Side-chain swaps in a nanobody against a Bundooravirus histone-like protein

The target is a histone-like protein from Bundooravirus, possibly a single domain of it: MAKYITRQITQTKVEAHIVKMNEDGTMIAEPIEPIVLEGNVSADKAQQKLNQLRKGDSPATVSKVEPTTDYYRMETTKFAELGEKIEAPEKTEQAV

The starting binder is a nanobody: EVQLVESGGGLVQAGGSLRLSCVASGITVREALMAWYRQPPGNERDWVATIFYSFTKLADSVKGRFTVSRDNAKNTLYLQMNSLEPEDTATYYCWDALNNIWGQGTLVTVSS

This is the structural model for those sequences.
Amino acid sequence: MAKYITRQITQTKVEAHIVKMNEDGTMIAEPIEPIVLEGNVSADKAQQKLNQLRKGDSPATVSKVEPTTDYYRMETTKFAELGEKIEAPEKTEQAV
Amino acid sequence: EVQLVESGGGLVQAGGSLRLSCVASGITVREALMAWYRQPPGNERDWVATIFYSFTKLADSVKGRFTVSRDNAKNTLYLQMNSLEPEDTATYYCWDALNNIWGQGTLVTVSS
């Protein structure tokens, strides 16, 4: 008989911009495609990672980090499969 | 409506220091693309510094002497000016680049 556990997956969406100063003295902040990092990542750590990923490209400045936590019902015998995404469990159910 | 109010200007001796403030309303400084400009008497307005989140950049003429910063709780932008020279004499303006809003300016006079 299959047994299930709740697995908690946290990711951080990172929004960033490139600051451009035009020749006429105007300035803009151009958004880049957001990236997703594993775990709950602070703005400082996200900036460090973004700098690594953009080595050789125009530098981008982190403007928002948005951590989210999703919960999955995972069958204990199917290692490496996330299974069904579920609603956040009640407070009495502990994540590991 | 967006409004920027500069303060902190005055007369100072060469080698001295001043800190300029720009109090904002109608925007959140934490999220804004903000800059300092200055206009020397009889001259064009020159860029001094830019701040956006963790991004800061200073004009070459003021690097090592000026620092731009902000206090998000007070919704205020700062320009710390050290080692002032007579050439720094100007009216200093803060600017909200995204809304294209200027403050009224604060005069800095550096005497020899």

Residues are numbered sequentially along each chain, with no antibody numbering scheme. The site lies on target strands bearing H17, V19, M21, G25 to A29 and T61 to S63, near a helix bearing Q47. Binder residues L33, A35, Y37, W47, T50 and W95 gather around target M27. In the binder's CDR2 loop, F52 and F55 rest on target V19 and its neighbors, while Y53 hydrogen-bonds to the backbone of target S63.

All structures and binding effects here are computed, and none has been checked by experiment. Each mutant is made from and compared with the baseline, the best design up to that point.

L33F/A35I/Y53L is predicted to be very harmful. The mutant has no reliable placement on the target, so its contacts are unknown. Both CDR1 swaps add bulk beside target M27 and may crowd it, while leucine at 53 lacks the hydroxyl that could bond to target S63.

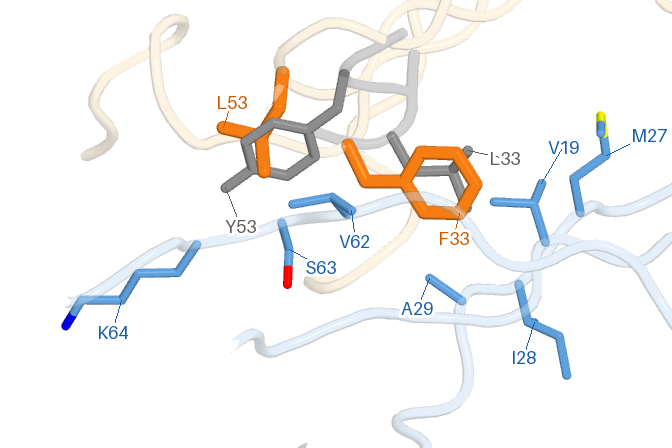
L33F and Y53L near target M27, I28 and S63, with old side chains in gray, new ones in orange and target residues in blue. In every panel, a dashed line is a polar contact in that particular model; the text goes by what most predictions agree on, which may be fewer bonds.

With F52Y/Y53W, computed binding goes down, and again the pose is uncertain. Both CDR2 positions stay aromatic but grow, 52 at the contact with target H17, V19 and A29, and 53 at target S63. The larger rings may not fit together there.

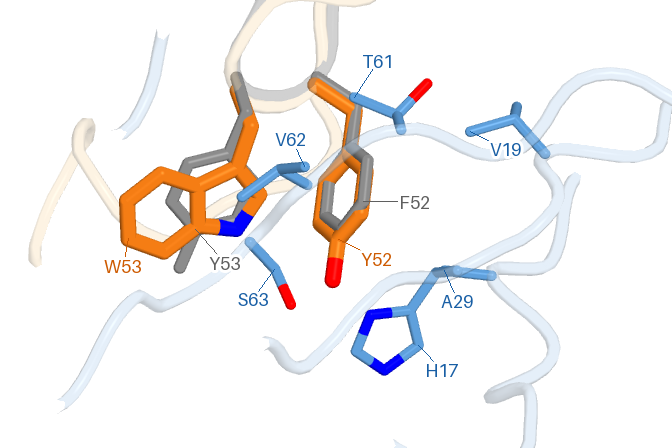
F52Y and Y53W with target H17, V19, A29 and S63.

F52Y/Y53F/S54Y is predicted to be helpful and becomes the baseline. Binder S54 only grazed target Q47 and T61. Tyrosine there reaches the target helix, lying against A43, D44 and Q47 as well as strand residue V62, and hydrogen-bonds to both the side chain and backbone of D44. Its ring offers a broad packing surface and its hydroxyl suits an acidic partner.

Binder F53 gives up the bond to target S63 but spreads over T61 to S63. The binder backbone at 52, 54 and 55 now hydrogen-bonds to target T61. The new helix contact is a plausible source of the gain, though the swaps share the credit.

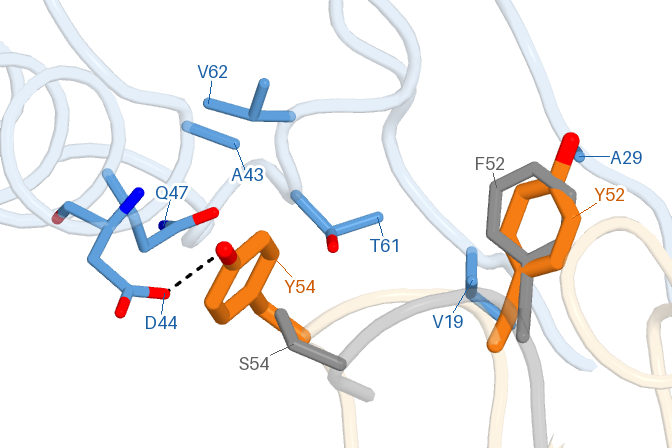
F52Y and S54Y with target V19, A43, D44, Q47 and T61.

L33W/F55Y is less likely to bind, by the model. In CDR1, leucine touched target V19, M27 and I28, whereas tryptophan touches only M27. Binder Y55 adds contact with target M21 and P59, but binder W47 and T50 leave target M27, and Y37 loses its bond to the target G25 backbone. The large ring at 33 may be disturbing this cluster.

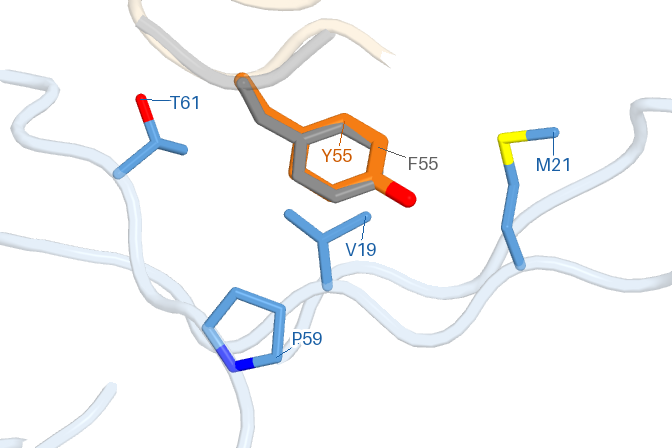
F55Y with target V19, M21, P59 and T61.

T50W/F53Y sends computed binding sharply down. Tryptophan at CDR2 position 50 adds target V19 to its M27 contact, but binder F55 loses V19 and its backbone bond to target T61. Tyrosine at 53 keeps only target S63. One reading is that the added bulk pushes the loop off its strand.

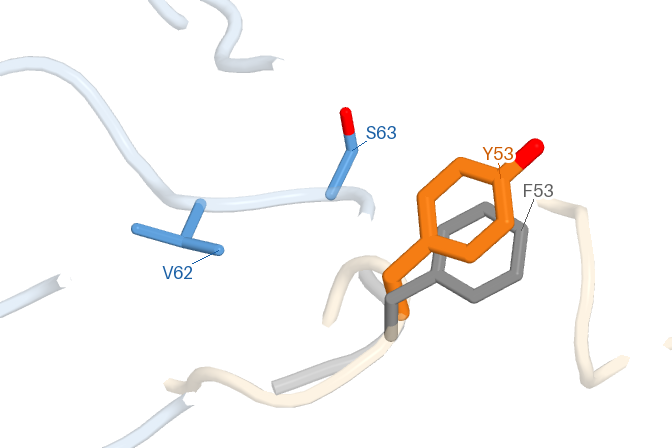
F53Y with target V62 and S63, the old binder superposed on the new pose.

For T28D/A97S, computed binding goes up, and both swaps join the baseline. In CDR3, alanine at 97 only brushed target M27, whereas serine hydrogen-bonds to its backbone. A small hydroxyl is well suited to an exposed backbone group. Binder L33 also picks up target A29, and Y37 settles against target G25. CDR1 position 28 has no lasting contact before or after, so the serine is the more visible explanation, though it is not tested alone.

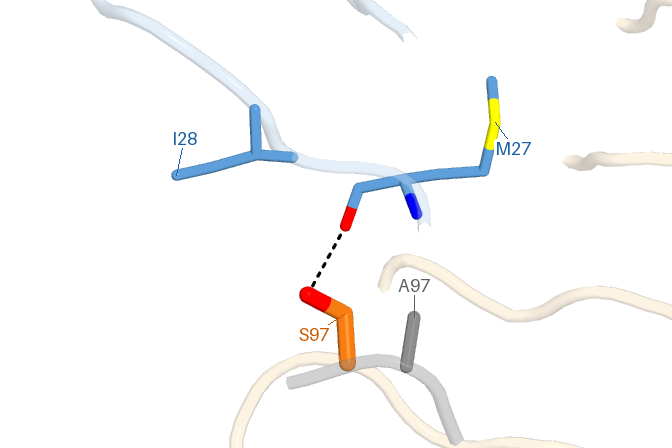
A97S with target M27 and I28.

Y52F/Y54H is predicted to be strongly harmful. Binder F52 keeps the tyrosine's packing but loses the backbone bond to target T61. Histidine at 54 still bonds to target D44 and touches Q47, yet gives up A43, V62 and the bonds to the D44 backbone and T61. A polar link to D44 apparently is not enough to hold this loop as before.

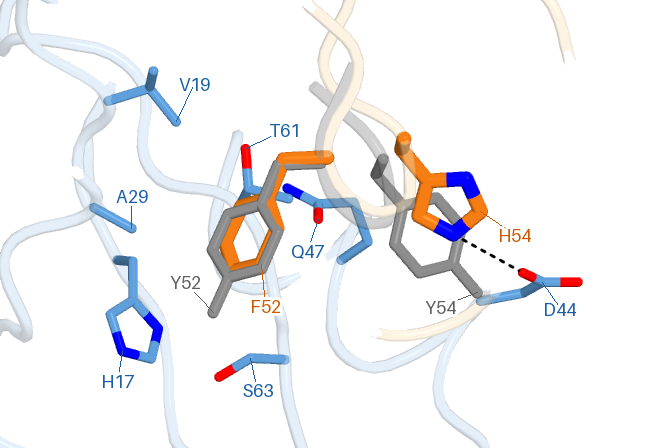
Y54H and Y52F with target H17, V19, D44, Q47 and T61.

M34L/F55Y/L58S lowers computed binding. Binder Y55 makes the same contacts with target V19 and T61 as phenylalanine, and neither 34 in CDR1 nor 58 in CDR2 steadily touches the target. Binder L33 loses target A29 and Y37 loses its packing on target G25. Position 34 usually faces a nanobody's core, so an indirect shift is possible, but the swapped residues' contacts do not explain the drop.

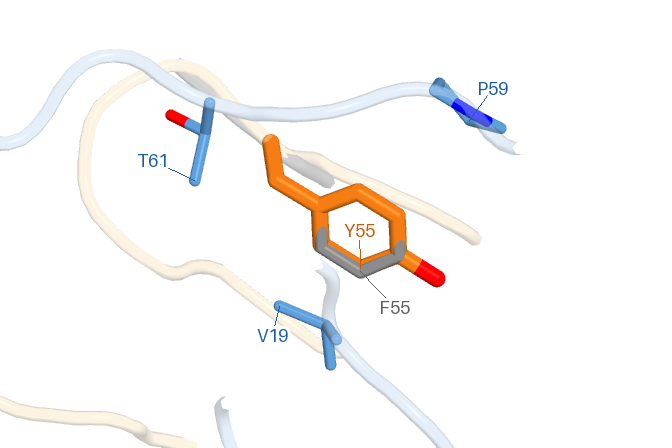
F55Y with target V19, P59 and T61.

By the model, F53Y/Y54F/F55N is much less likely to bind, and no dependable pose emerges. Phenylalanine at 54 has no hydroxyl to offer target D44, and asparagine at 55 replaces the ring on target V19 with a small polar group. Either could matter, as could the added hydroxyl at 53.

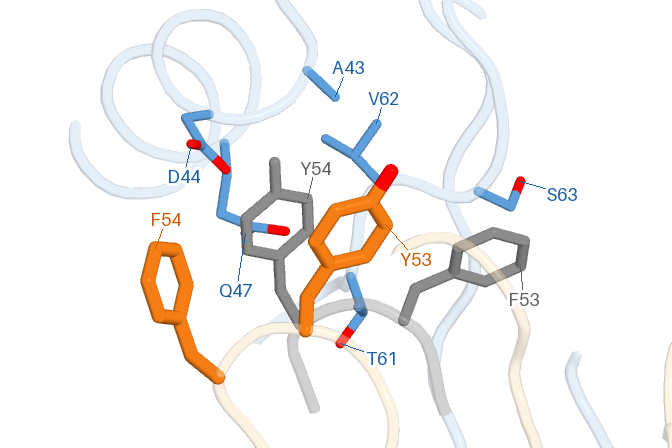
Y54F and F53Y with target D44, Q47, V62 and S63.

T50I/Y52F is predicted to do great harm, leaving the binder's position uncertain. Both swaps remove a hydroxyl, one beside target M27 and the other near target H17 and T61. Making side chains more hydrophobic does not automatically improve their fit to a largely nonpolar patch.

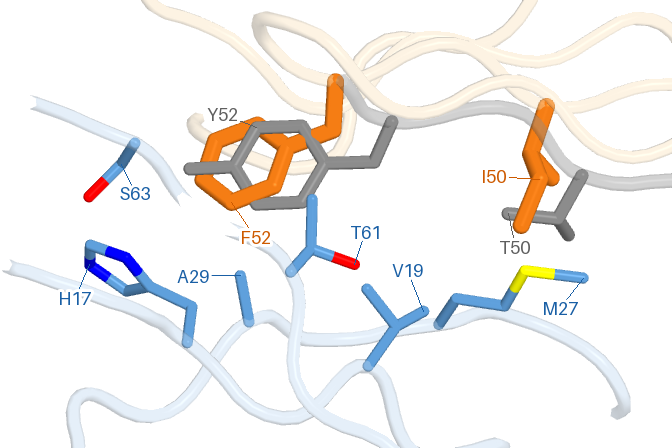
Y52F and T50I with target H17, V19, M27 and T61.

Computed binding falls steeply with T50M/Y52F/Y54T. Methionine at 50 reaches target V19 as well as M27, while binder F55 loses V19. Threonine at 54, probably too short to reach the helix, makes no steady contact. Binder F52 and F53 both lose target T61, so much of CDR2 has come loose.

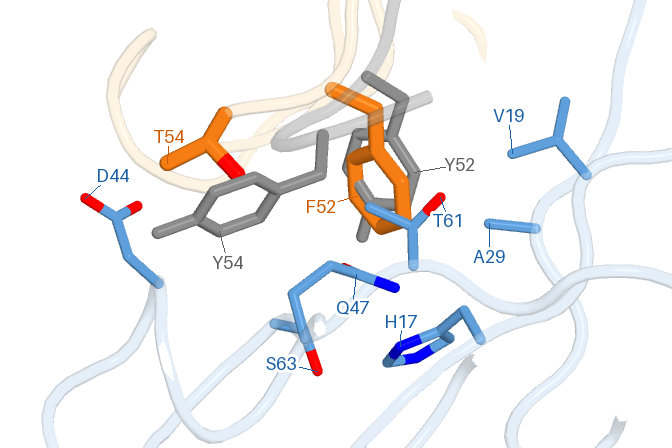
Y52F and Y54T with target V19, D44, Q47 and T61.

F53T/Y54S/F55Y is far less likely to bind in the model, which cannot place it with confidence. Small polar residues replace the rings that covered target T61 to S63 and the helix. Keeping a ring at 55 apparently cannot make up for that lost surface.

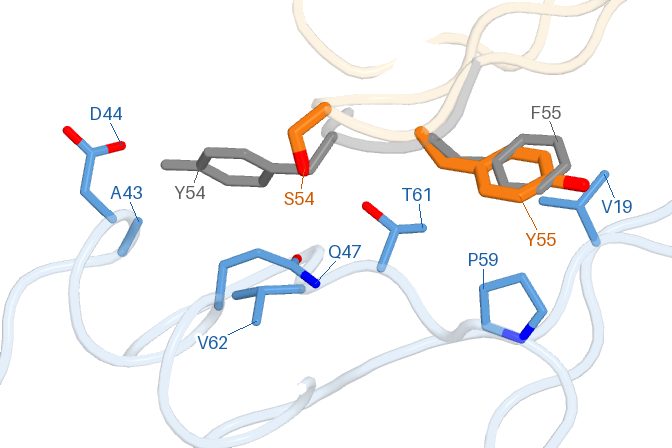
Y54S and F55Y with target V19, D44, Q47 and T61, the mutant superposed on the baseline pose.

T50W/F53M/F55L is predicted to be harmful. Binder W50 again reaches target V19, and leucine at 55 moves off it toward target P59 and A60, losing the backbone bond to T61. Methionine at 53 misses target V62. Binder Y54, though unchanged, loses all contact with target D44, suggesting that its reach depends on how its neighbors seat the loop.

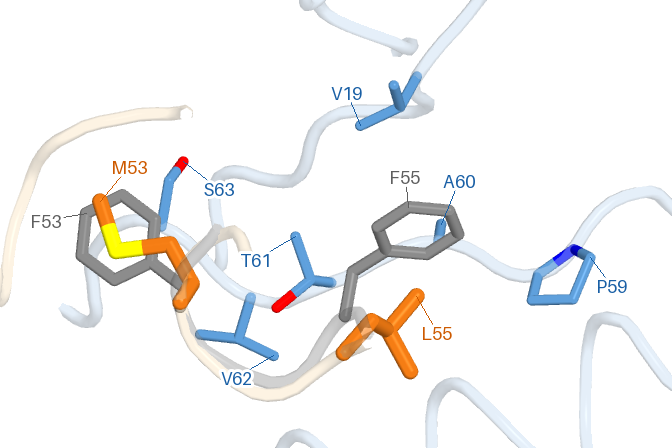
F55L and F53M with target V19, P59, A60, T61 and S63.

Y54L/F55Y brings computed binding down. Leucine at 54 touches only target Q47, and its side chain cannot hydrogen-bond to D44. Binder Y52 gains a bond to target H17, but the backbone bonds from 52, 54 and 55 to target T61 all disappear. Helix contact and strand contact seem to depend on each other.

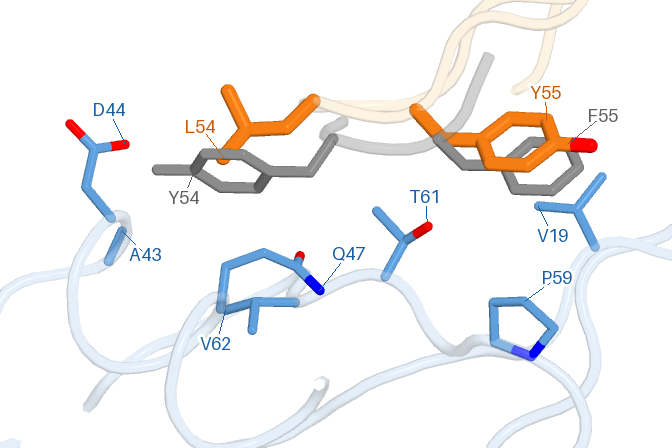
Y54L and F55Y with target V19, D44, Q47 and T61.

The predicted effect of Y52S/F53Y/F55N is severely harmful, with no trustworthy pose. Serine and asparagine replace the rings that lay on target V19, probably leaving this nonpolar residue poorly covered. The swap at 53 adds a hydroxyl whose own effect cannot be separated.

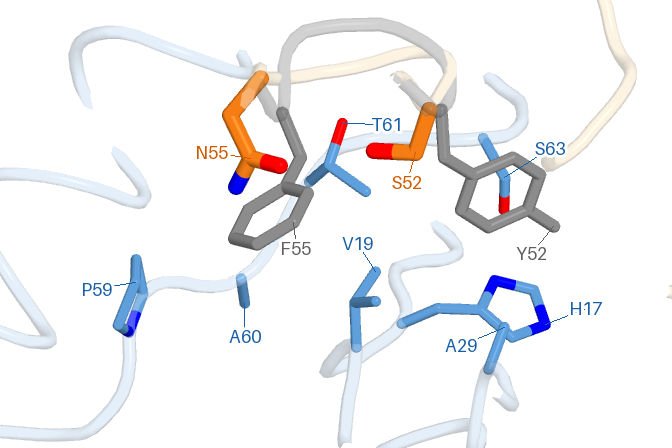
Y52S and F55N with target H17, V19, A29 and T61, the mutant superposed on the baseline pose.

F55Y/L58S/L98K is more likely to bind, by the model, and becomes the baseline. Binder Y55 keeps the contacts with target V19 and T61, while positions 58 and 98, the latter in CDR3, make no steady contact before or after. The contacts therefore do not explain the gain. Since F55Y/L58S fared worse alongside M34L, the difference lies with L98K helping, M34L hurting, or both.

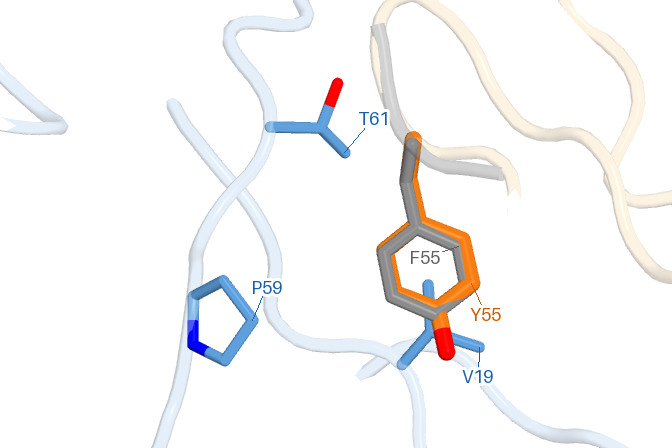
F55Y with target V19, P59 and T61.

Y54R/Y55P/W95A makes computed binding plunge, and the pose is unresolved. Arginine could in principle pair with target D44, but it replaces the ring against the helix. Proline at 55 restricts the backbone and lacks an amide hydrogen, which may upset bonding to target T61. Alanine at 95 removes the CDR3 ring from target T26 and M27.

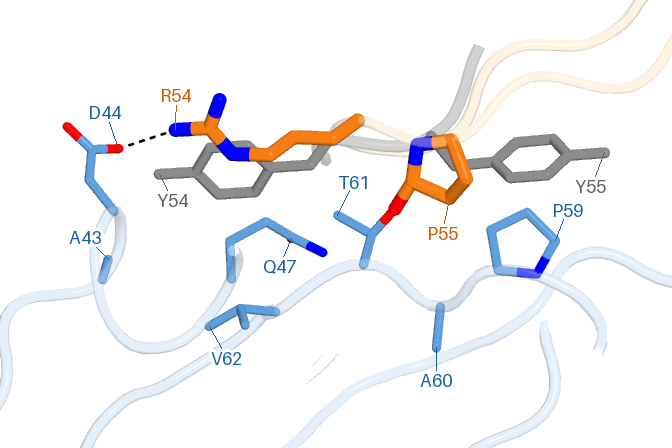
Y54R and Y55P with target D44, Q47, A60 and T61.

F53D/Y55T is predicted to be very harmful and yields no reliable pose. Aspartate puts a charge where a ring lay along target T61 to S63, and threonine offers target V19 much less surface. Both plausibly weaken the loop's packing.

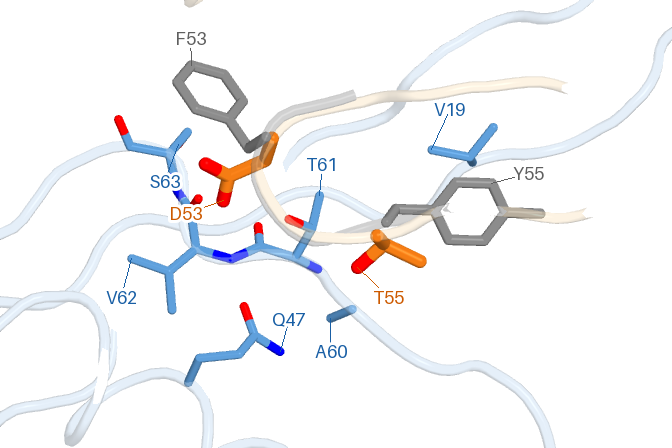
F53D and Y55T with target V19, T61, V62 and S63, the mutant superposed on the baseline pose.

The best design overall carries T28D/F52Y/Y53F/S54Y/F55Y/L58S/A97S/L98K. It is predicted to bind far better than the start, with moderate confidence in its interface.

Its sequence is: EVQLVESGGGLVQAGGSLRLSCVASGIDVREALMAWYRQPPGNERDWVATIYFYYTKSADSVKGRFTVSRDNAKNTLYLQMNSLEPEDTATYYCWDSKNNIWGQGTLVTVSS

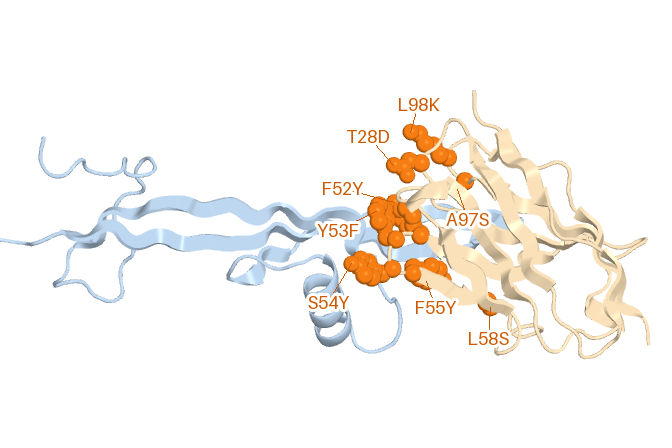
The whole final complex, with the target in pale blue, the binder in pale orange and side chains that differ from the start as orange spheres.

For this target, the predictions favor an aromatic run across binder positions 52 to 55. Tyrosine at 52 covers target H17, V19 and A29, and phenylalanine at 53 lies along target T61 to S63. Tyrosine at 54 packs on the helix and bonds to target D44, while either phenylalanine or tyrosine at 55 covers target V19. Together they seem to position the binder backbone for hydrogen bonding to target T61.

Around target M27, the predictions favor keeping binder L33, W47, T50 and W95, with Y37 bonding to the target G25 backbone and a small hydroxyl at 97 bonding to that of M27. They disfavor larger rings at 33, bulkier or more hydrophobic residues at 50, replacing either tyrosine at 52 or 54, and small, polar or charged residues in place of the CDR2 rings. Because every mutant combines swaps, these preferences are inferred from patterns across the designs.